Engineer: The target is ribosomal protein L7Ae from Clostridium: MNNKFYNFLNITRKSGNVLIGYNKCEDAIKHGKMKLVMMTEDLSQNSKDKFTKYCYDRDITIIRDMDKEELNAYLCSKEIKIIGITDENMSNKLLDLWRTTNN

The starting binder is this nanobody, numbered sequentially along its chain: QVQLVESGGGVVQTGDSLMLSCTVSGHSSSPEVMGWFRQTPRKQREFVAAITRPDLKTIYGNSVKGRFTVSRDNAKNMVYLRMNSLKPEDTAVYFCAVQQSVISRTGDPEFYEYWGQGTQVTVSS

The predicted pose of the binder on its target:
């Protein structure tokens, strides 16, 4: 039931507003560029804990238990475990879509 | 599937202490944020307190800061609210709630996915 969410996520990626992977997301959070973090269910607990703490300190919203296969299918990848959204408006839209279908 | 059950409510006198507890069941891991809210008739739910999993950071609503203490036991999936120096204005139904899949503003009830049914606390003057 997340087709609208993943369709908009693909639009967000194509516009250049998605960061992919641990190192890019960590860097963007620490430099104040991150607006929304999304993690797959299989990201290691140590990594989840680190990013959760980073985001609490900076008031960044986290979606933490995304289905790995669903996310990677929509993004045409196979190993994405964490992504970040750097545009505020797109982050707000993605969060609203997520909450509406997963609330 | 996920169920929250509050206990420990009751009738107390002004100045008394009371401890509420909440058991979270039906999930394989501890919730990331456990929070307490309260509600009186004709008002929206008011944020009381929250506690986070990784570092046990506590956050309090202004009306209870310094009087209430939130804590959690991750091994038992329980969250507690110790309420000291109770006042008649603390009279409310107290709810526990959790954030699991979306972690965001702890004071915003819209970001809590699961809620208990509430326990009544009544503080007599």
């Amino acid at each position: 039931m997340n087709n609208k969410f993943y369709n908009f996520l693909n639009i967000t990626r194509k516009s250049g507003n998605v960061l992919i992977g641990y190192n890019k997301c960590e860097d963007a959070i620490k430099h104040g560029k991150m607006k929304l973090v999304m993690m797959t269910e299989d990201l290691s607990q140590n990594s989840k804990d680190k990013f959760t703490k980073y985001c609490y300190d900076r008031d960044i919203t986290i979606i933490r238990d995304m289905d790995k296969e669903e996310l990677n299918a929509y993004l045409c990848s196979k190993e994405i475990k964490i992504i970040g959204i750097t545009d505020e408006n797109m982050s707000n839209k993605l969060l609203d879509l997520w909450r509406t279908t997963n609330n | 599937q996920v169920q929250l059950v509050e206990s420990g409510g009751g009738v107390v006198q002004t100045g008394d202490s009371l401890m509420l507890s909440c058991t979270v069941s039906g999930h394989s891991s501890s919730p990331e944020v456990m929070g307490w809210f309260r509600q009186t008739p004709r008002k929206q739910r008011e944020f009381v307190a929250a506690i986070t999993r990784p570092d046990l950071k506590t956050i309090y609503g202004n009306s209870v800061k310094g009087r209430f203490t939130v804590s959690r036991d991750n091994a038992k999936n329980m969250v507690y609210l110790r309420m000291n120096s109770l006042k008649p204005e603390d009279t409310a139904v107290y709810f526990c709630a959790v954030q699991q899949s979306v972690i965001s503003r702890t004071g915003d009830p819209e970001f809590y996915e699961y809620w208990g049914q509430g326990t009544q606390v009544t503080v007599s003057s």

How does it sit?

Analyst: All structures and binding effects here are computed predictions, not measurements. In CDR3, Ser101 and Ile103 pair backbone to backbone with the target strand at Arg64 and Ile62. Ser104 hydrogen-bonds to target Thr61, while Glu110 and Phe111 reach the helix carrying Leu95 and Arg99. Binder Val33, Thr52 and Ile103 lie against target Tyr56. Salt bridges join binder Glu32 to target Arg64, and binder Arg53 to target Asp49.

Engineer: What does Arg53Asn + Val102Leu do to the binder?

Analyst: The modelled interaction gets much weaker, and no reliable pose emerges. Asparagine lacks the charge for the bridge to target Asp49, and leucine enlarges a CDR3 residue that only grazed the target. Either could be responsible.

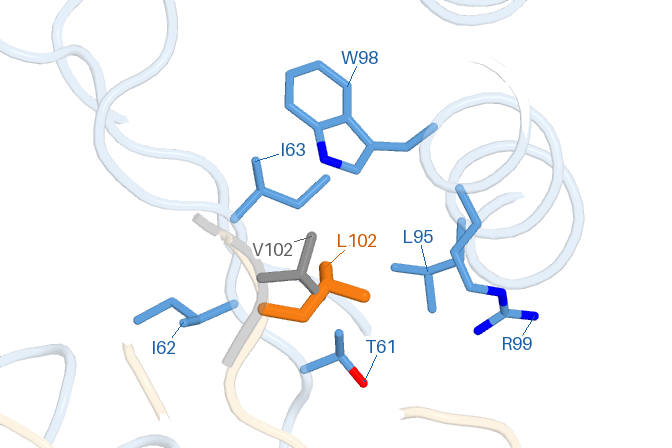
Val102Leu near target Ile63, Leu95 and Trp98, with the old side chain gray, the new one orange and target residues blue. Dashes in these pictures mark polar contacts in a single prediction; the text goes by what most predictions agree on, which may be fewer bonds.

Engineer: And Arg53Tyr alone?

Analyst: Predicted binding weakens. The neutral ring merely brushes target Tyr56, and the salt bridge to Asp49 is gone, suggesting that this CDR2 charge matters.

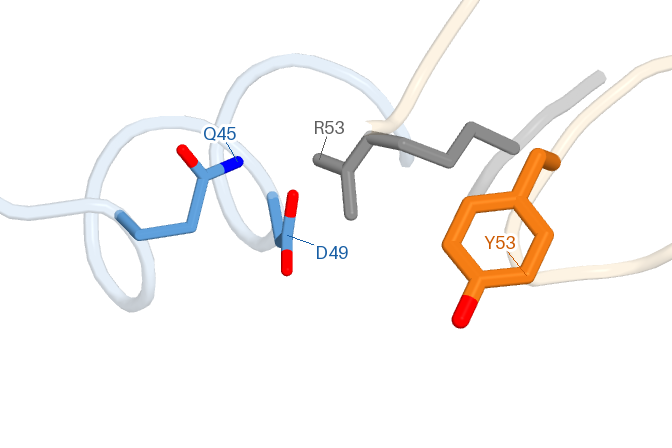
Arg53Tyr with target Gln45 and Asp49.

Engineer: How about Lys57Tyr + Ser101Pro?

Analyst: The modelled interaction is far weaker, with no dependable pose. Binder Lys57 had no stable contact, whereas Ser101 bonded to the backbone of target Arg64. Proline lacks an amide hydrogen and may disrupt that pairing, though it isn't tested alone.

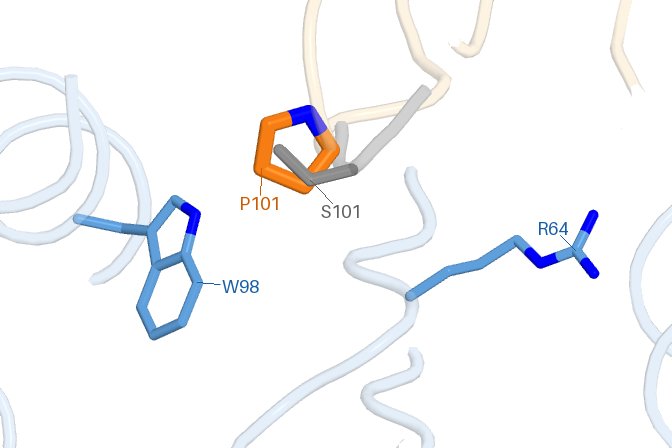
Ser101Pro with target Arg64 and Trp98.

Engineer: Arg53Lys + Ile103Glu?

Analyst: Predicted binding drops sharply, and the pose becomes uncertain. Lysine keeps the charge with less reach. Glutamate puts a charge where isoleucine nestled against target Tyr56, Ile62 and Arg64, plausibly a costly burial, but the effects can't be separated.

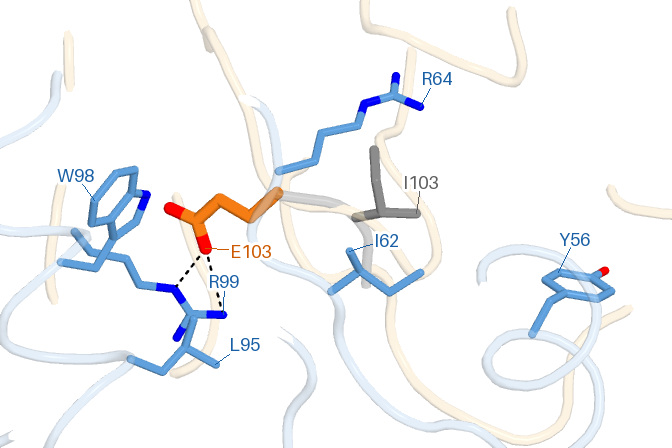
Ile103Glu with target Tyr56, Ile62 and Arg64.

Engineer: What about Ile103Pro?

Analyst: It greatly weakens the modelled interaction, leaving no trustworthy pose. Proline cannot donate a backbone hydrogen bond, so it probably spoils the pairing with target Ile62.

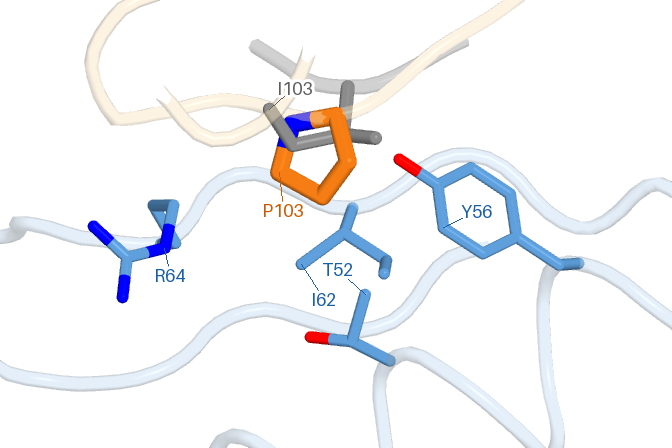
Ile103Pro laid onto the earlier design's pose, with target Tyr56, Ile62 and Arg64.

Engineer: Next is Arg53Trp + Ser101Asn.

Analyst: Computed binding is much weaker. Asparagine keeps the backbone bond to target Arg64, but tryptophan finds no lasting contact to replace the Asp49 bridge. Binder Ile103 also slips off target Tyr56 and Arg64.

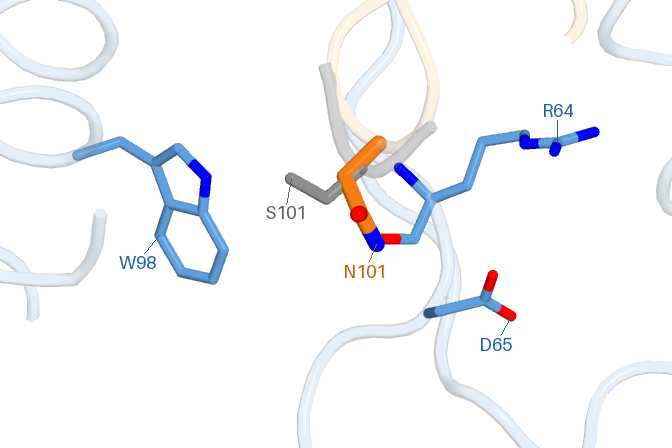
Ser101Asn with target Arg64, Asp65 and Trp98.

Engineer: And Ser101Gln?

Analyst: The modelled interaction gets stronger, making this the incumbent. The backbone pairing stays, while the longer side chain hydrogen-bonds to the main chain of target Arg64 and Asp65 and rests on Trp98. Reach combined with a polar tip seems to suit this spot.

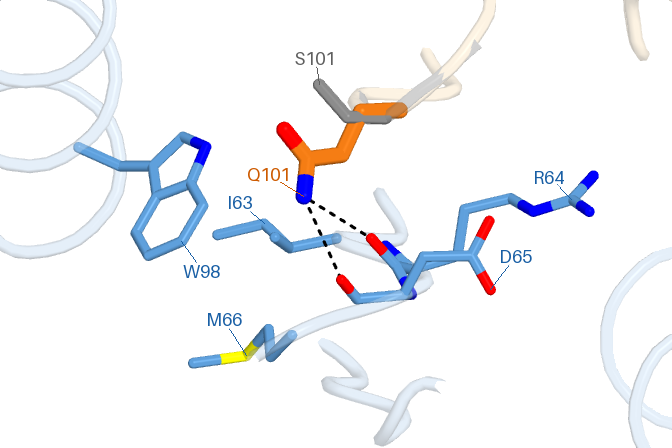
Ser101Gln with target Arg64, Asp65 and Trp98.

Engineer: What happens with Glu32Gly in CDR1?

Analyst: Predicted binding is about the same, so Glu32 stays. Glycine gives up the salt bridge to target Arg64 but removes a negative charge near Asp49, and binder Ser30 gains a backbone hydrogen bond to Arg64. These may cancel out.

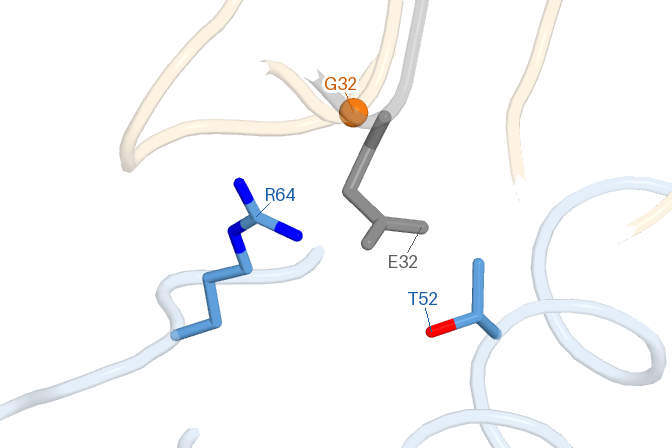
Glu32Gly with target Thr52 and Arg64.

Engineer: Glu32Tyr + Gln101Trp?

Analyst: The modelled interaction weakens. Tyrosine trades the Arg64 salt bridge for hydrogen bonds to target Gln45 and Asp49 and broader packing. Tryptophan leans on target Asp65 but loses glutamine's side-chain bonds and Trp98 contact, which may outweigh those gains.

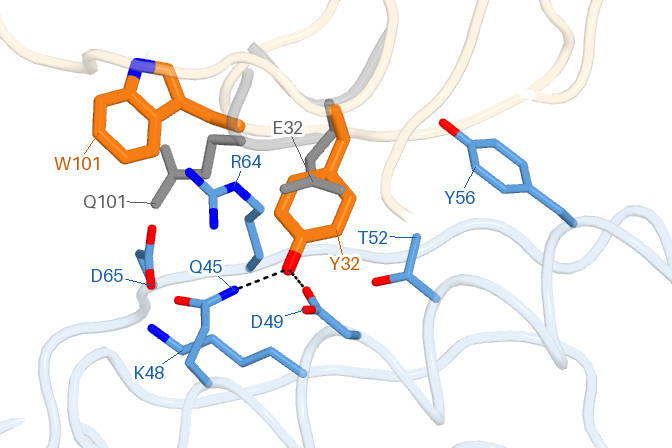
Glu32Tyr + Gln101Trp with target Gln45, Asp49, Arg64 and Asp65.

Engineer: How does Pro54Ile + Ile103Val fare?

Analyst: Computed binding strengthens, and both substitutions enter the incumbent. Proline hardly reached target Asp49, whereas isoleucine settles against Asp49 and Thr52 on the target helix. Valine keeps the hold on target Ile62 and touches Tyr56 in place of Arg64. A closer nonpolar fit is plausible, but the credit can't be divided.

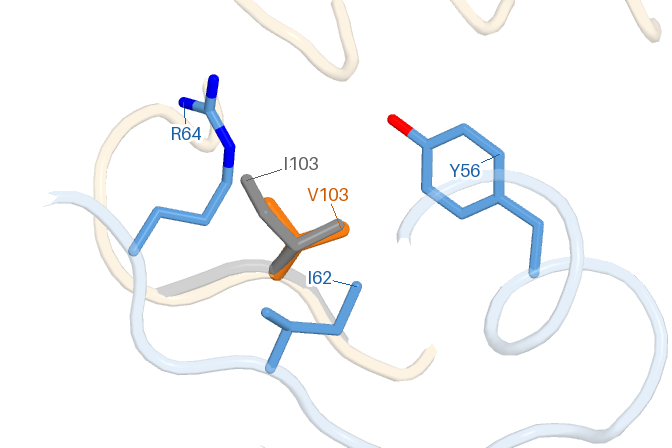
Ile103Val with target Tyr56, Ile62 and Arg64.

Engineer: Then Thr52Phe + Glu110Thr on the binder?

Analyst: The modelled interaction grows stronger, and this becomes the incumbent. Phenylalanine meets target Tyr56 as threonine did, now with a broad aromatic face. Thr110 replaces the salt bridge to target Arg99 with hydrogen bonds, and binder Val102 now contacts target Ile63. Either substitution could carry the gain.

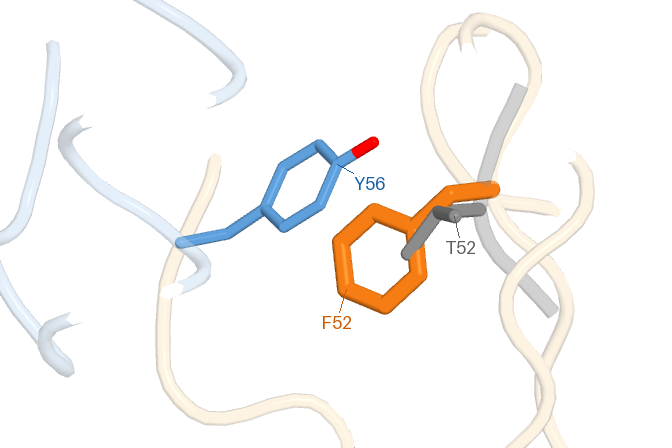
Binder Thr52Phe with target Tyr56.

Engineer: What does Gln101Leu do?

Analyst: It makes the modelled interaction far weaker. The backbone pairing survives, but the side-chain bonds to target Arg64 and Asp65 vanish, along with packing on Arg64 and Trp98. Binder Val102 also leaves target Ile63. Leucine is similar in size, so glutamine's amide looks important.

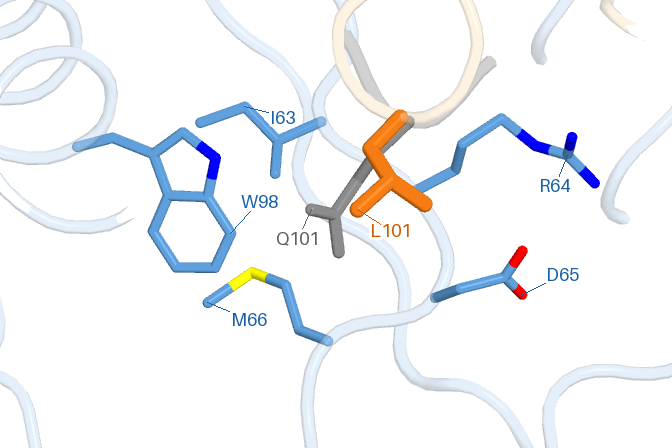
Gln101Leu with target Arg64, Asp65 and Trp98.

Engineer: Phe52Val + Gln101Met?

Analyst: Predicted binding falls steeply. Valine still touches target Tyr56, and methionine reaches Trp98 but makes none of glutamine's side-chain hydrogen bonds, echoing leucine. CDR2 contacts shift too, with binder Lys57 losing a salt bridge the incumbent makes to target Asp57.

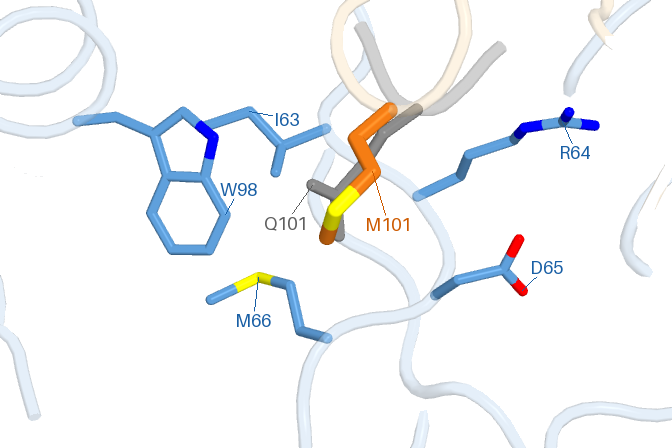
Gln101Met with target Arg64, Asp65 and Trp98.

Engineer: And Phe52Pro + Ser104Gly?

Analyst: Here the modelled interaction is weaker. Proline retains contact with target Tyr56, while glycine loses serine's hydrogen bond and packing at Thr61. New contacts elsewhere, including binder Arg105 with target Asn92, apparently don't compensate.

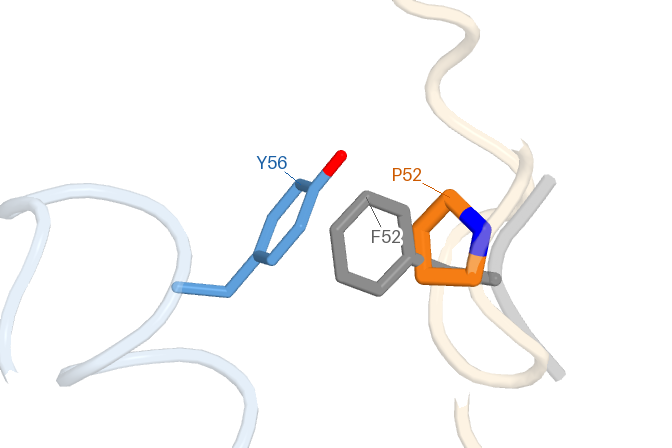
Phe52Pro with target Tyr56.

Engineer: What about Phe52Ile + Arg53His?

Analyst: Much weaker binding is predicted. Isoleucine still meets target Tyr56, but histidine, shorter than arginine and mostly neutral, loses the Asp49 bridge. Binder Ile54 also comes off target Thr52. The result fits Arg53Tyr, though losing the phenyl ring may contribute.

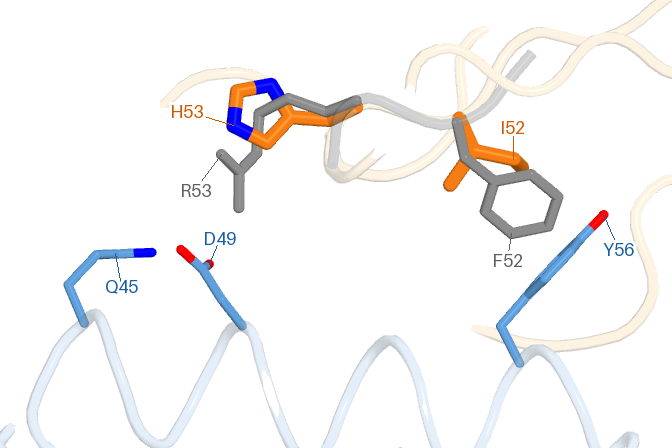
Phe52Ile + Arg53His with target Asp49 and Tyr56.

Engineer: Arg53Glu + Asp55Ser?

Analyst: The modelled interaction weakens greatly. Neither new residue keeps a stable contact. Glutamate would be expected to repel target Asp49, and serine forfeits binder Asp55's salt bridge to target Lys53 and hydrogen bond to Tyr56.

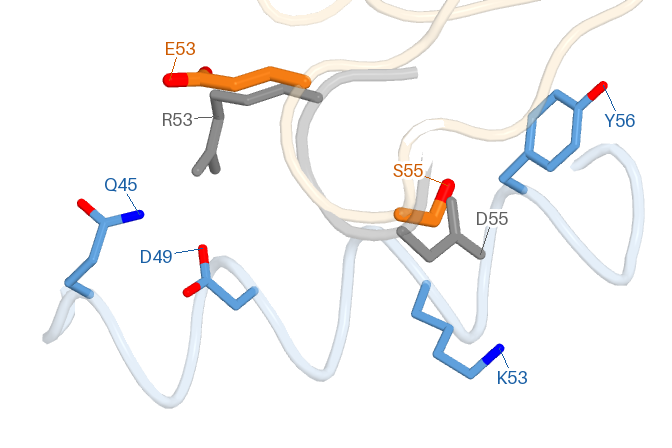
Arg53Glu + Asp55Ser with target Asp49, Lys53 and Tyr56.

Engineer: How about Gln101Arg + Ser104Leu?

Analyst: Computed binding is far weaker. Arginine keeps the backbone pairing and contacts with target Asp65 and Trp98, but loses glutamine's additional hold on Arg64. Leucine spreads over target Tyr56 and Asp59 to Thr61, without serine's hydrogen bond. Binder Gln100 also lets go of target Arg64. Extra packing seems a poor exchange for these polar contacts.

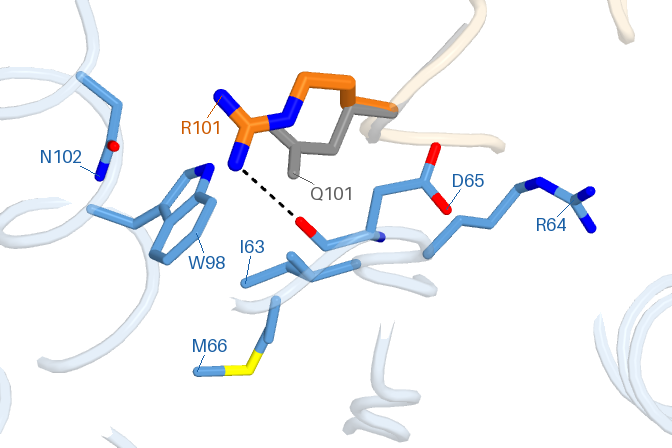
Gln101Arg with target Arg64, Asp65 and Trp98.

Engineer: And Val102Ile?

Analyst: The modelled interaction is essentially unchanged, so valine stays. Isoleucine packs against target Leu95, Trp98 and Arg99 instead of Ile63, which binder Gln101 now touches. This looks like an even trade.

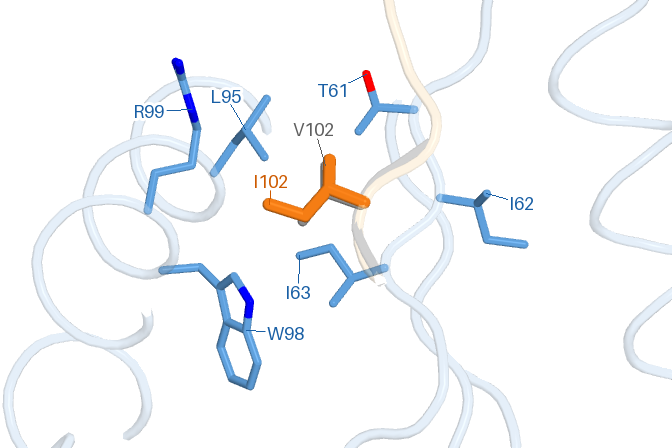
Val102Ile with target Ile63, Leu95, Trp98 and Arg99.

Engineer: Which design comes out best overall?

Analyst: The one carrying Thr52Phe + Pro54Ile + Ser101Gln + Ile103Val + Glu110Thr, with a confidently modelled interface and far stronger predicted binding than the start: QVQLVESGGGVVQTGDSLMLSCTVSGHSSSPEVMGWFRQTPRKQREFVAAIFRIDLKTIYGNSVKGRFTVSRDNAKNMVYLRMNSLKPEDTAVYFCAVQQQVVSRTGDPTFYEYWGQGTQVTVSS

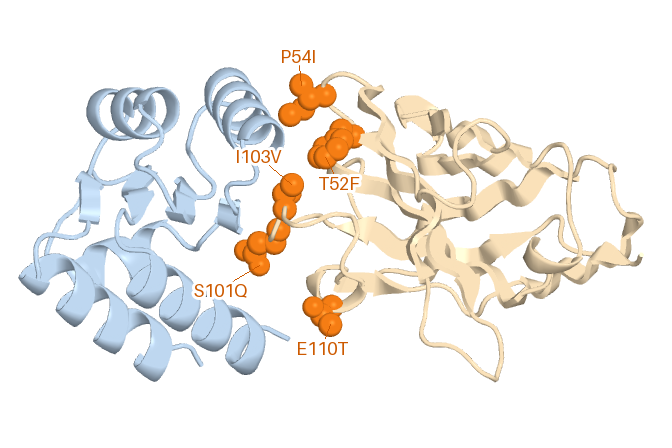
The whole final complex, target pale blue and binder pale orange, with side chains that differ from the start as orange spheres.

Engineer: So what does this target want from a binder?

Analyst: The predictions favor a CDR3 backbone paired with the target strand from Ile62 to Arg64. That means glutamine at binder 101 for the target's exposed main chain and Trp98, and compact nonpolar residues at 102 and 103. Ser104 supplies a bond to target Thr61, while Thr110 and Phe111 cover the helix at Arg99 and Leu95.

In CDR2, they favor Arg53 facing target Asp49. The best design surrounds it with Phe52 on target Tyr56, Ile54 against the same helix and Asp55 opposite target Lys53, though none of those is tested alone. Binder position 32 tolerates losing its salt bridge.

The clearest things to avoid are proline in the paired strand, a nonpolar replacement for Gln101 and loss of Arg53. Charge at 103 and removal of the Ser104 hydroxyl also look unfavorable, but appear only alongside other substitutions.